The starting design was a 69-residue minibinder with two helices and a connecting loop, set against a bacterial bacteriocin-protection protein of the YdeI/OmpD-associated family.

Target sequence: MQIKFFKSKNEFHKWLQKNHDKASEVWIGFYKKDSGKKGITNQEALDEALCFGWIDGIRKAVDEISYCNRYTPRTTRSKWSKINTEHVQRLMKDGLIQPAGLAAVNAAKADGRWDAAYASPKNSEVPEEFLKQLKKNKKASATFKKLDRRNLFSIAYRLQNAKKQETRDRMIQRFIEKLEQGEPIV

Starting binder: SEAELEAVDAEYERAFAEILEQVEKHLREQAGGDLPAEDIDYDEIRSVLQSKLQDLKDEYEKKLEEASQ

The binder's first helix paired acidic side chains with the target's Arg150, Arg170, Arg174 and Lys178. Its Leu20, Tyr42, Ile45 and Leu49 gathered around target Phe153, while its second helix ran past target Tyr157, Asn161 and Lys164. All structures and binding effects described here, however plausible, were computed rather than measured. Below, residues numbered above 69 belong to the target, and the rest to the binder unless stated otherwise.

## Mutant 1

Asp9Pro + Val48Met replaced an aspartate salt-bridged to Arg170 and a valine with no lasting target contact. Set against the starting design, its predicted binding was far inferior. No reliable bound arrangement emerged, plausibly because proline, which lacks a backbone amide hydrogen, disrupted the first helix.

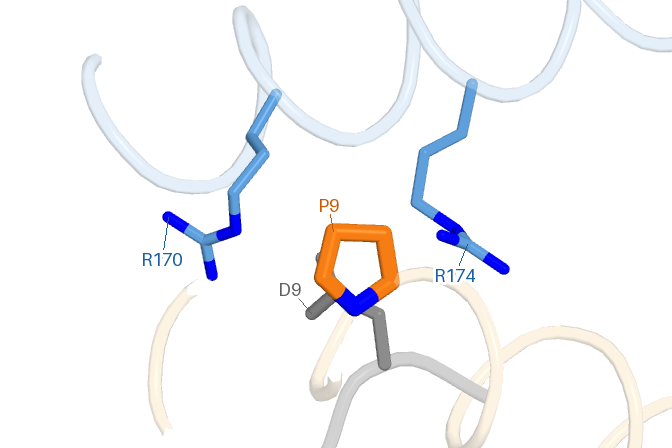
Asp9Pro is overlaid on the earlier pose near Arg170 and Arg174, with the old side chain gray, the new one orange and target residues blue. Each close-up shows one of several predicted models, with close polar atoms joined by dashes; some don't hold up in repeat predictions, and the text doesn't count them.

## Mutant 2

Leu20Pro + Asp55Gly changed a leucine resting on Phe153 and an aspartate outside the interface. Predicted binding deteriorated sharply. The binder again could not be placed reliably, and either mutation may have destabilized its helix.

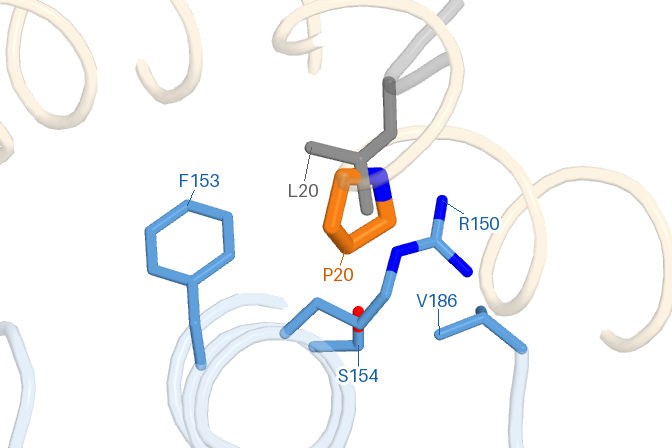
Leu20Pro is overlaid on the earlier pose beside target Arg150, Phe153, Ser154 and Val186.

## Mutant 3

Asp9Ala + Ala17Val altered the partner of Arg170 and an alanine that grazed Val186. Computed affinity sank below that of the start. Val17 settled against Val186, but Ala9 kept only a contact with Arg174. New salt bridges elsewhere apparently could not replace the aspartate's particular fit.

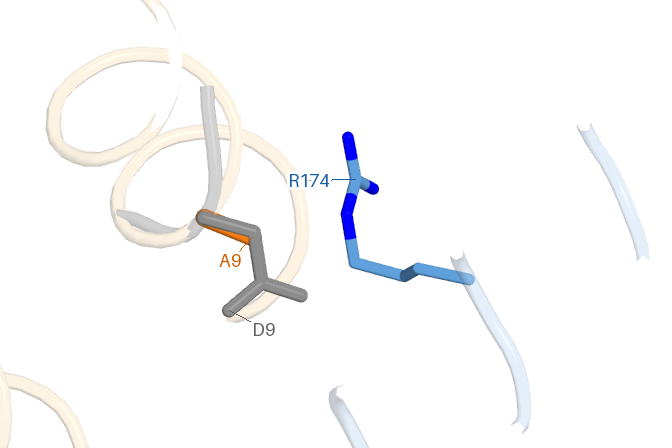
Asp9Ala is shown beside target Arg174.

## Mutant 4

Glu13Asp + Gly33Ser + Glu38Asp + Gln50Leu shortened a glutamate paired with Arg174 and Lys178. Gly33 had no steady partner, while Glu38 brushed Arg149 and Gln50 brushed Tyr157. The prediction: a better binder, with all four mutations carried forward.

Asp13 kept its salt bridges and added Arg158. The binder shifted, bringing Leu53 onto Phe153 and releasing Arg46 from the target. The shorter acid may have suited the basic cluster, although its effect was not isolated.

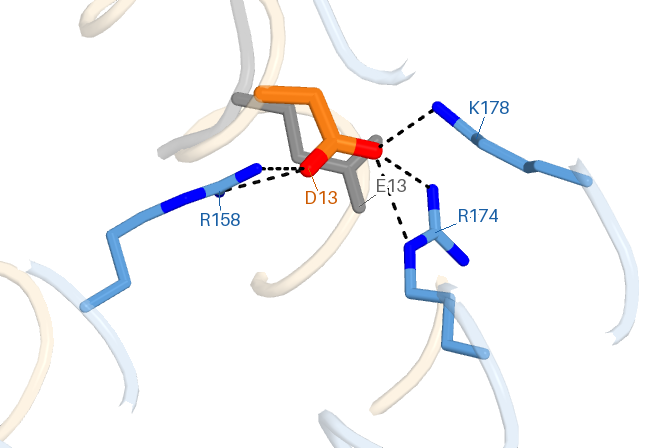
Glu13Asp is shown among target Arg158, Arg174 and Lys178.

## Mutant 5

Asp9His + Ser33Asp + Glu44Lys + Lys57Ile changed the acid facing Arg170, two loop residues free of the target, and a lysine against Asn161. Modelled binding got worse than in the best design so far. Ile57 still met Asn161, and His9 lay against Arg170 and Arg174 without a salt bridge, probably a poor substitute for aspartate.

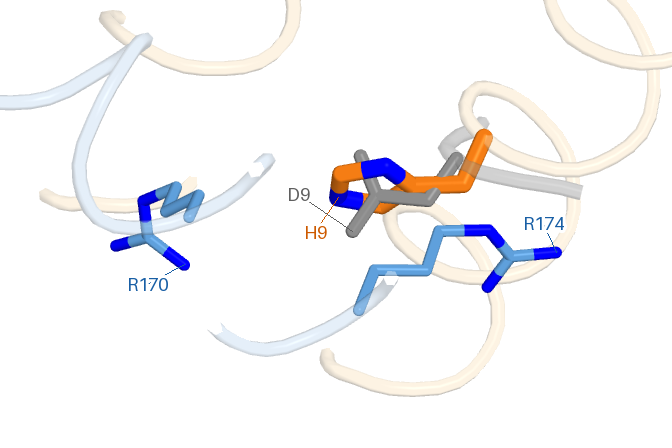
Asp9His is shown with target Arg170 and Arg174.

## Mutant 6

Glu24Trp + Leu53Tyr replaced an acid paired with Arg150 and a leucine touching Phe153 and Tyr157. The mutant was predicted to be comparable to the best design so far and was not kept. Trp24 spread over Arg149, Arg150 and Phe153, while Tyr53 retained only Tyr157. Added aromatic packing may have offset the losses.

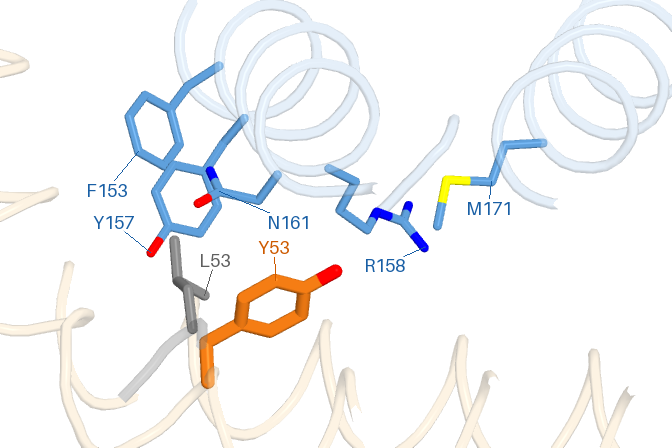
Leu53Tyr is shown near target Phe153, Tyr157, Arg158, Asn161 and Met171.

## Mutant 7

Asp9Glu + Gly32Asp + Glu44Asn + Glu65Asp resized the acids paired with Arg170 and Lys164 and changed two noncontacting loop residues. Compared with the best design so far, its computed binding was inferior. Both acids kept their partners, and Glu9 also bridged to Arg174, but Tyr12 lost Met171 and Tyr60 lost Thr167. Preserving charge pairs was apparently not enough.

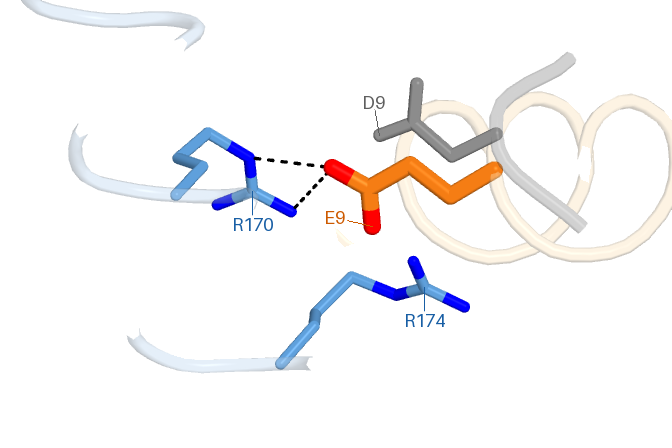
Asp9Glu is shown beside target Arg170 and Arg174.

## Mutant 8

Gln30Trp + Tyr42Val exchanged a glutamine off the interface and a tyrosine lying against Arg149, Arg150 and Phe153. Predicted binding deteriorated. Trp30 reached target Arg59 as the binder shifted, but Val42 held no contact. Valine was probably too small to cover the surface the ring had occupied.

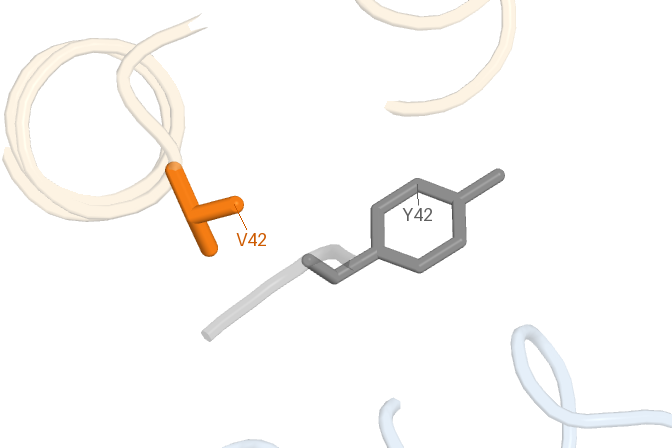
Tyr42Val is shown with no target residue close enough to draw.

## Mutant 9

Arg46Lys + Lys57Leu changed an arginine that no longer held the target and the lysine against Asn161. Computed affinity rose above that of the best design so far, and both mutations were kept.

Lys46 made no steady contact, while Leu57 touched Asn161 and Ala162. Nearby, Gln54 gained hydrogen bonds to Tyr157 and the Asn161 backbone, and Asp58 paired with Lys163. Leucine may have seated this helix better, though isoleucine here had not rescued mutant 5.

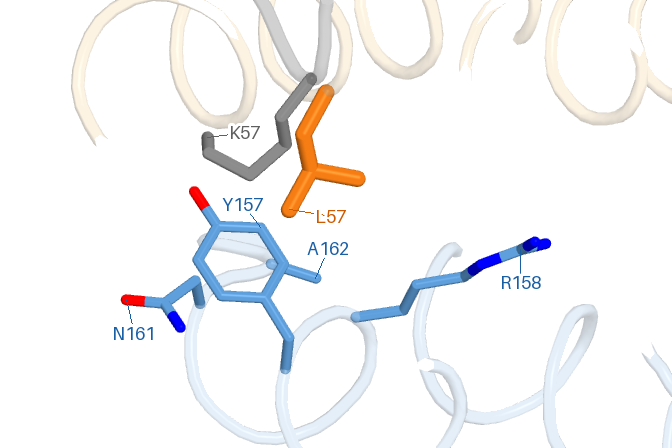
Lys57Leu is shown with target Tyr157, Arg158, Asn161 and Ala162.

## Mutant 10

Leu5Lys + Asp38Glu + Leu50Gln + Leu57Lys replaced a leucine on Arg170 and restored three starting residues. Asp38 had been unengaged, Leu50 had bonded to Tyr157 through its backbone, and Leu57 had touched Asn161 and Ala162. Here, modelled binding got worse. Lys5 put a positive charge beside Arg170, Lys57 lost Ala162, and Gln54 let go of Tyr157. Repulsion and a looser second helix could both have contributed.

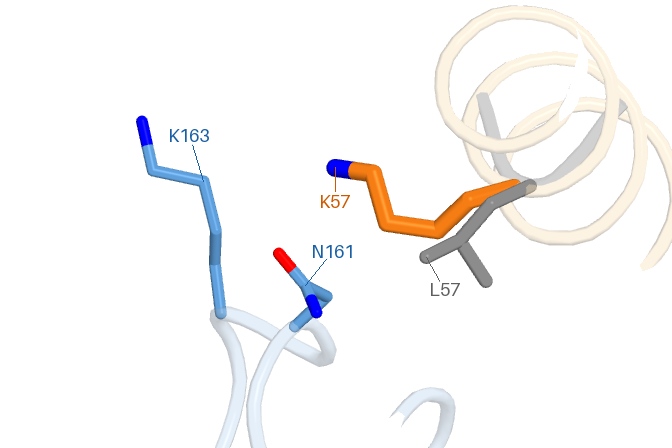
Leu57Lys is shown near target Asn161 and Lys163.

## Mutant 11

Phe16His + Gln54Ser + Asp58Gly + Glu65Ala altered a ring against Ser154, Arg158 and Val186, a glutamine bonded to Tyr157 and Asn161, and the acids paired with Lys163 and Lys164. The mutant was predicted to be weaker than the best design so far. His16 hydrogen-bonded to Ser154 and Arg158, but this apparently did not repay the reduced packing, the missing glutamine bonds and the lost salt bridges.

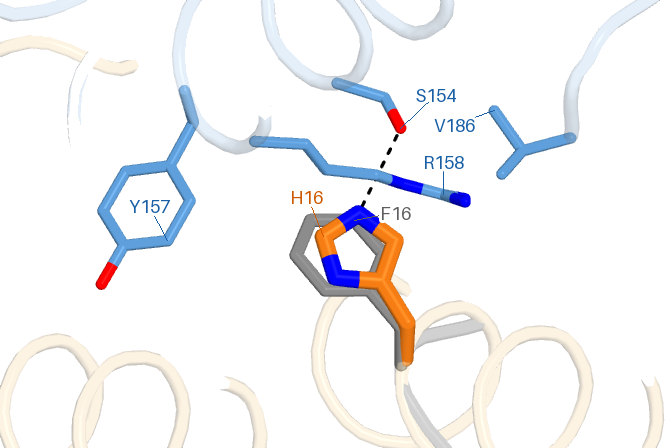
Phe16His is shown among target Ser154, Tyr157, Arg158 and Val186.

## Mutant 12

Asp39Asn + Ser51Gln changed two residues without lasting target contacts. Set against the best design so far, its predicted binding was superior, and both mutations were carried forward. Asn39 only grazed Arg149, Gln51 only brushed Lys79, and Gln54 lost a hydrogen bond to Tyr157, so the contacts did not explain the gain.

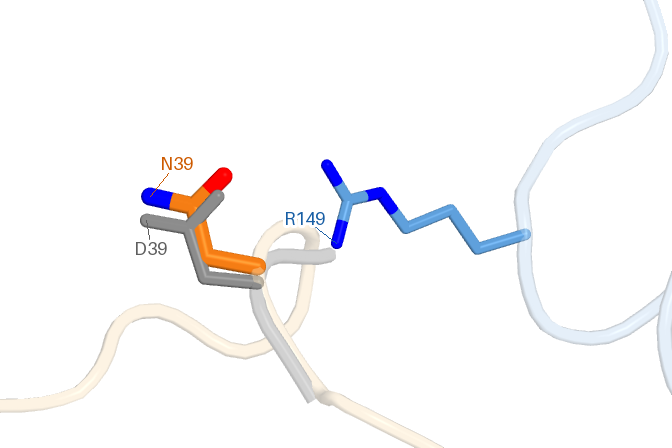
Asp39Asn is shown beside target Arg149.

## Mutant 13

Asp38Thr + Leu50Phe replaced residues whose backbones bonded to Arg149 and Tyr157, respectively. Predicted binding remained about the same, and neither mutation was kept. Thr38 preserved the backbone bond, which presumably needed no particular side chain, and Phe50 leaned on Tyr157 without evident net benefit.

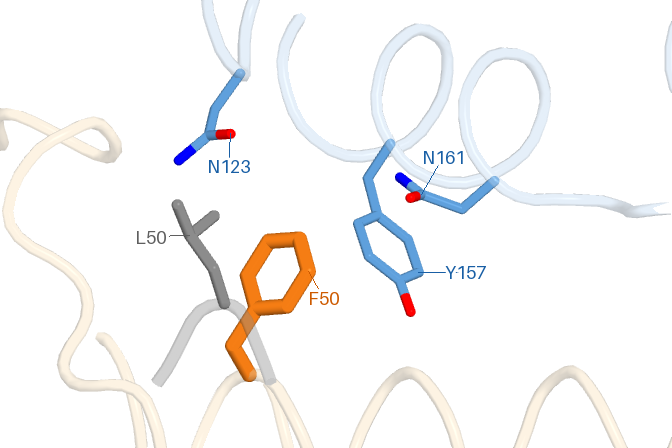
Leu50Phe is shown with target Asn123, Tyr157 and Asn161.

## Mutant 14

Tyr12Asp + Asp43Tyr changed a tyrosine against Arg158 and an aspartate that touched Lys122 and bonded to the Asn123 backbone. Computed affinity sank far below that of the best design so far. Asp12 paired with Arg158, and Tyr43 met Lys122, Glu125 and Phe153, but the binder shifted and Glu2 and Leu5 lost Arg170. Moving bulk from helix to loop may have unseated it.

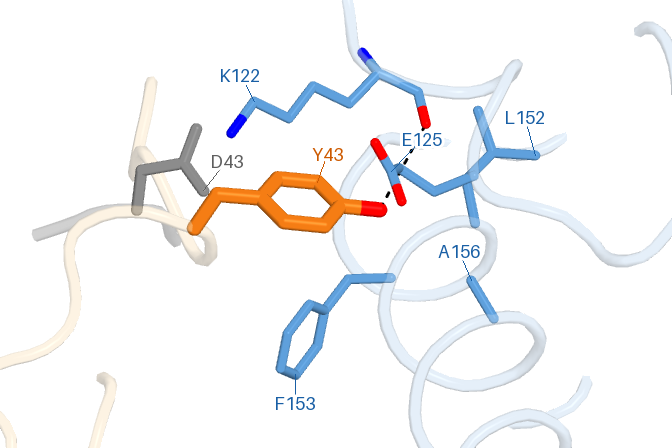
Asp43Tyr is shown near target Lys122, Glu125 and Phe153.

## Mutant 15

Leu20Glu + Ser33Asn + Glu44Tyr + Gln54Thr replaced a leucine nestled against Arg150, Phe153 and Val186, two loop residues with little or no contact, and the glutamine bonded to Tyr157 and Asn161. The prediction: a far worse binder. Glu20 formed a salt bridge with Arg150 but left Phe153 and Val186, Thr54 lost Asn161, and the loop lost backbone bonds. A charge in this hydrophobic patch was a likely cause.

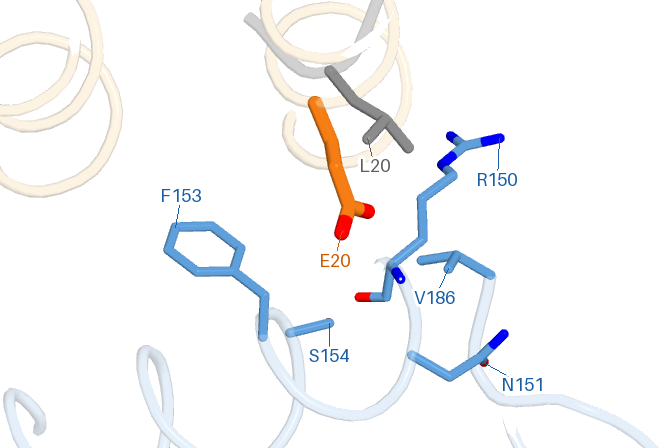
Leu20Glu is shown among target Arg150, Phe153 and Val186.

## The final design

Mutant 12 was the overall best: SEAELEAVDAEYDRAFAEILEQVEKHLREQAGSDLPADNIDYDEIKSVLLQKLQDLLDEYEKKLEEASQ

It carried Glu13Asp + Gly33Ser + Glu38Asp + Asp39Asn + Arg46Lys + Gln50Leu + Ser51Gln + Lys57Leu and was predicted to bind far better than the start. In its confidently modelled interface, binder Lys46, Val48 and Leu49 also reached the target's Asp56, Gly57 and Ile58.

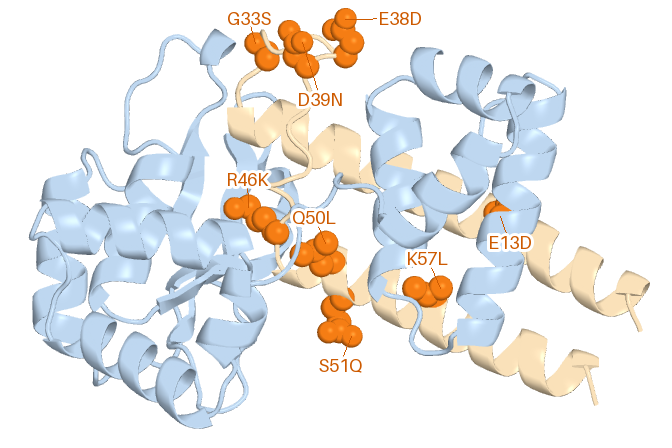
The final complex is shown with the target pale blue, the binder pale orange and the mutated side chains as orange spheres.

The predictions favored acids facing the target's basic residues: aspartates at binder positions 9 and 13 for Arg158, Arg170, Arg174 and Lys178, and Asp58 and Glu65 for Lys163 and Lys164. They also favored aromatic rings at 12, 16 and 42 and leucine at 20 to cover the surface around Phe153 and Arg158, with leucines at 5 against Arg170 and at 57 against Asn161 and Ala162. Because mutations came in groups, each preference remained an inference.

The predictions disfavored proline in the first helix, positive charge beside Arg170, a small side chain at 42, and acids in place of the packing residues at 12 or 20, even when those acids formed new salt bridges.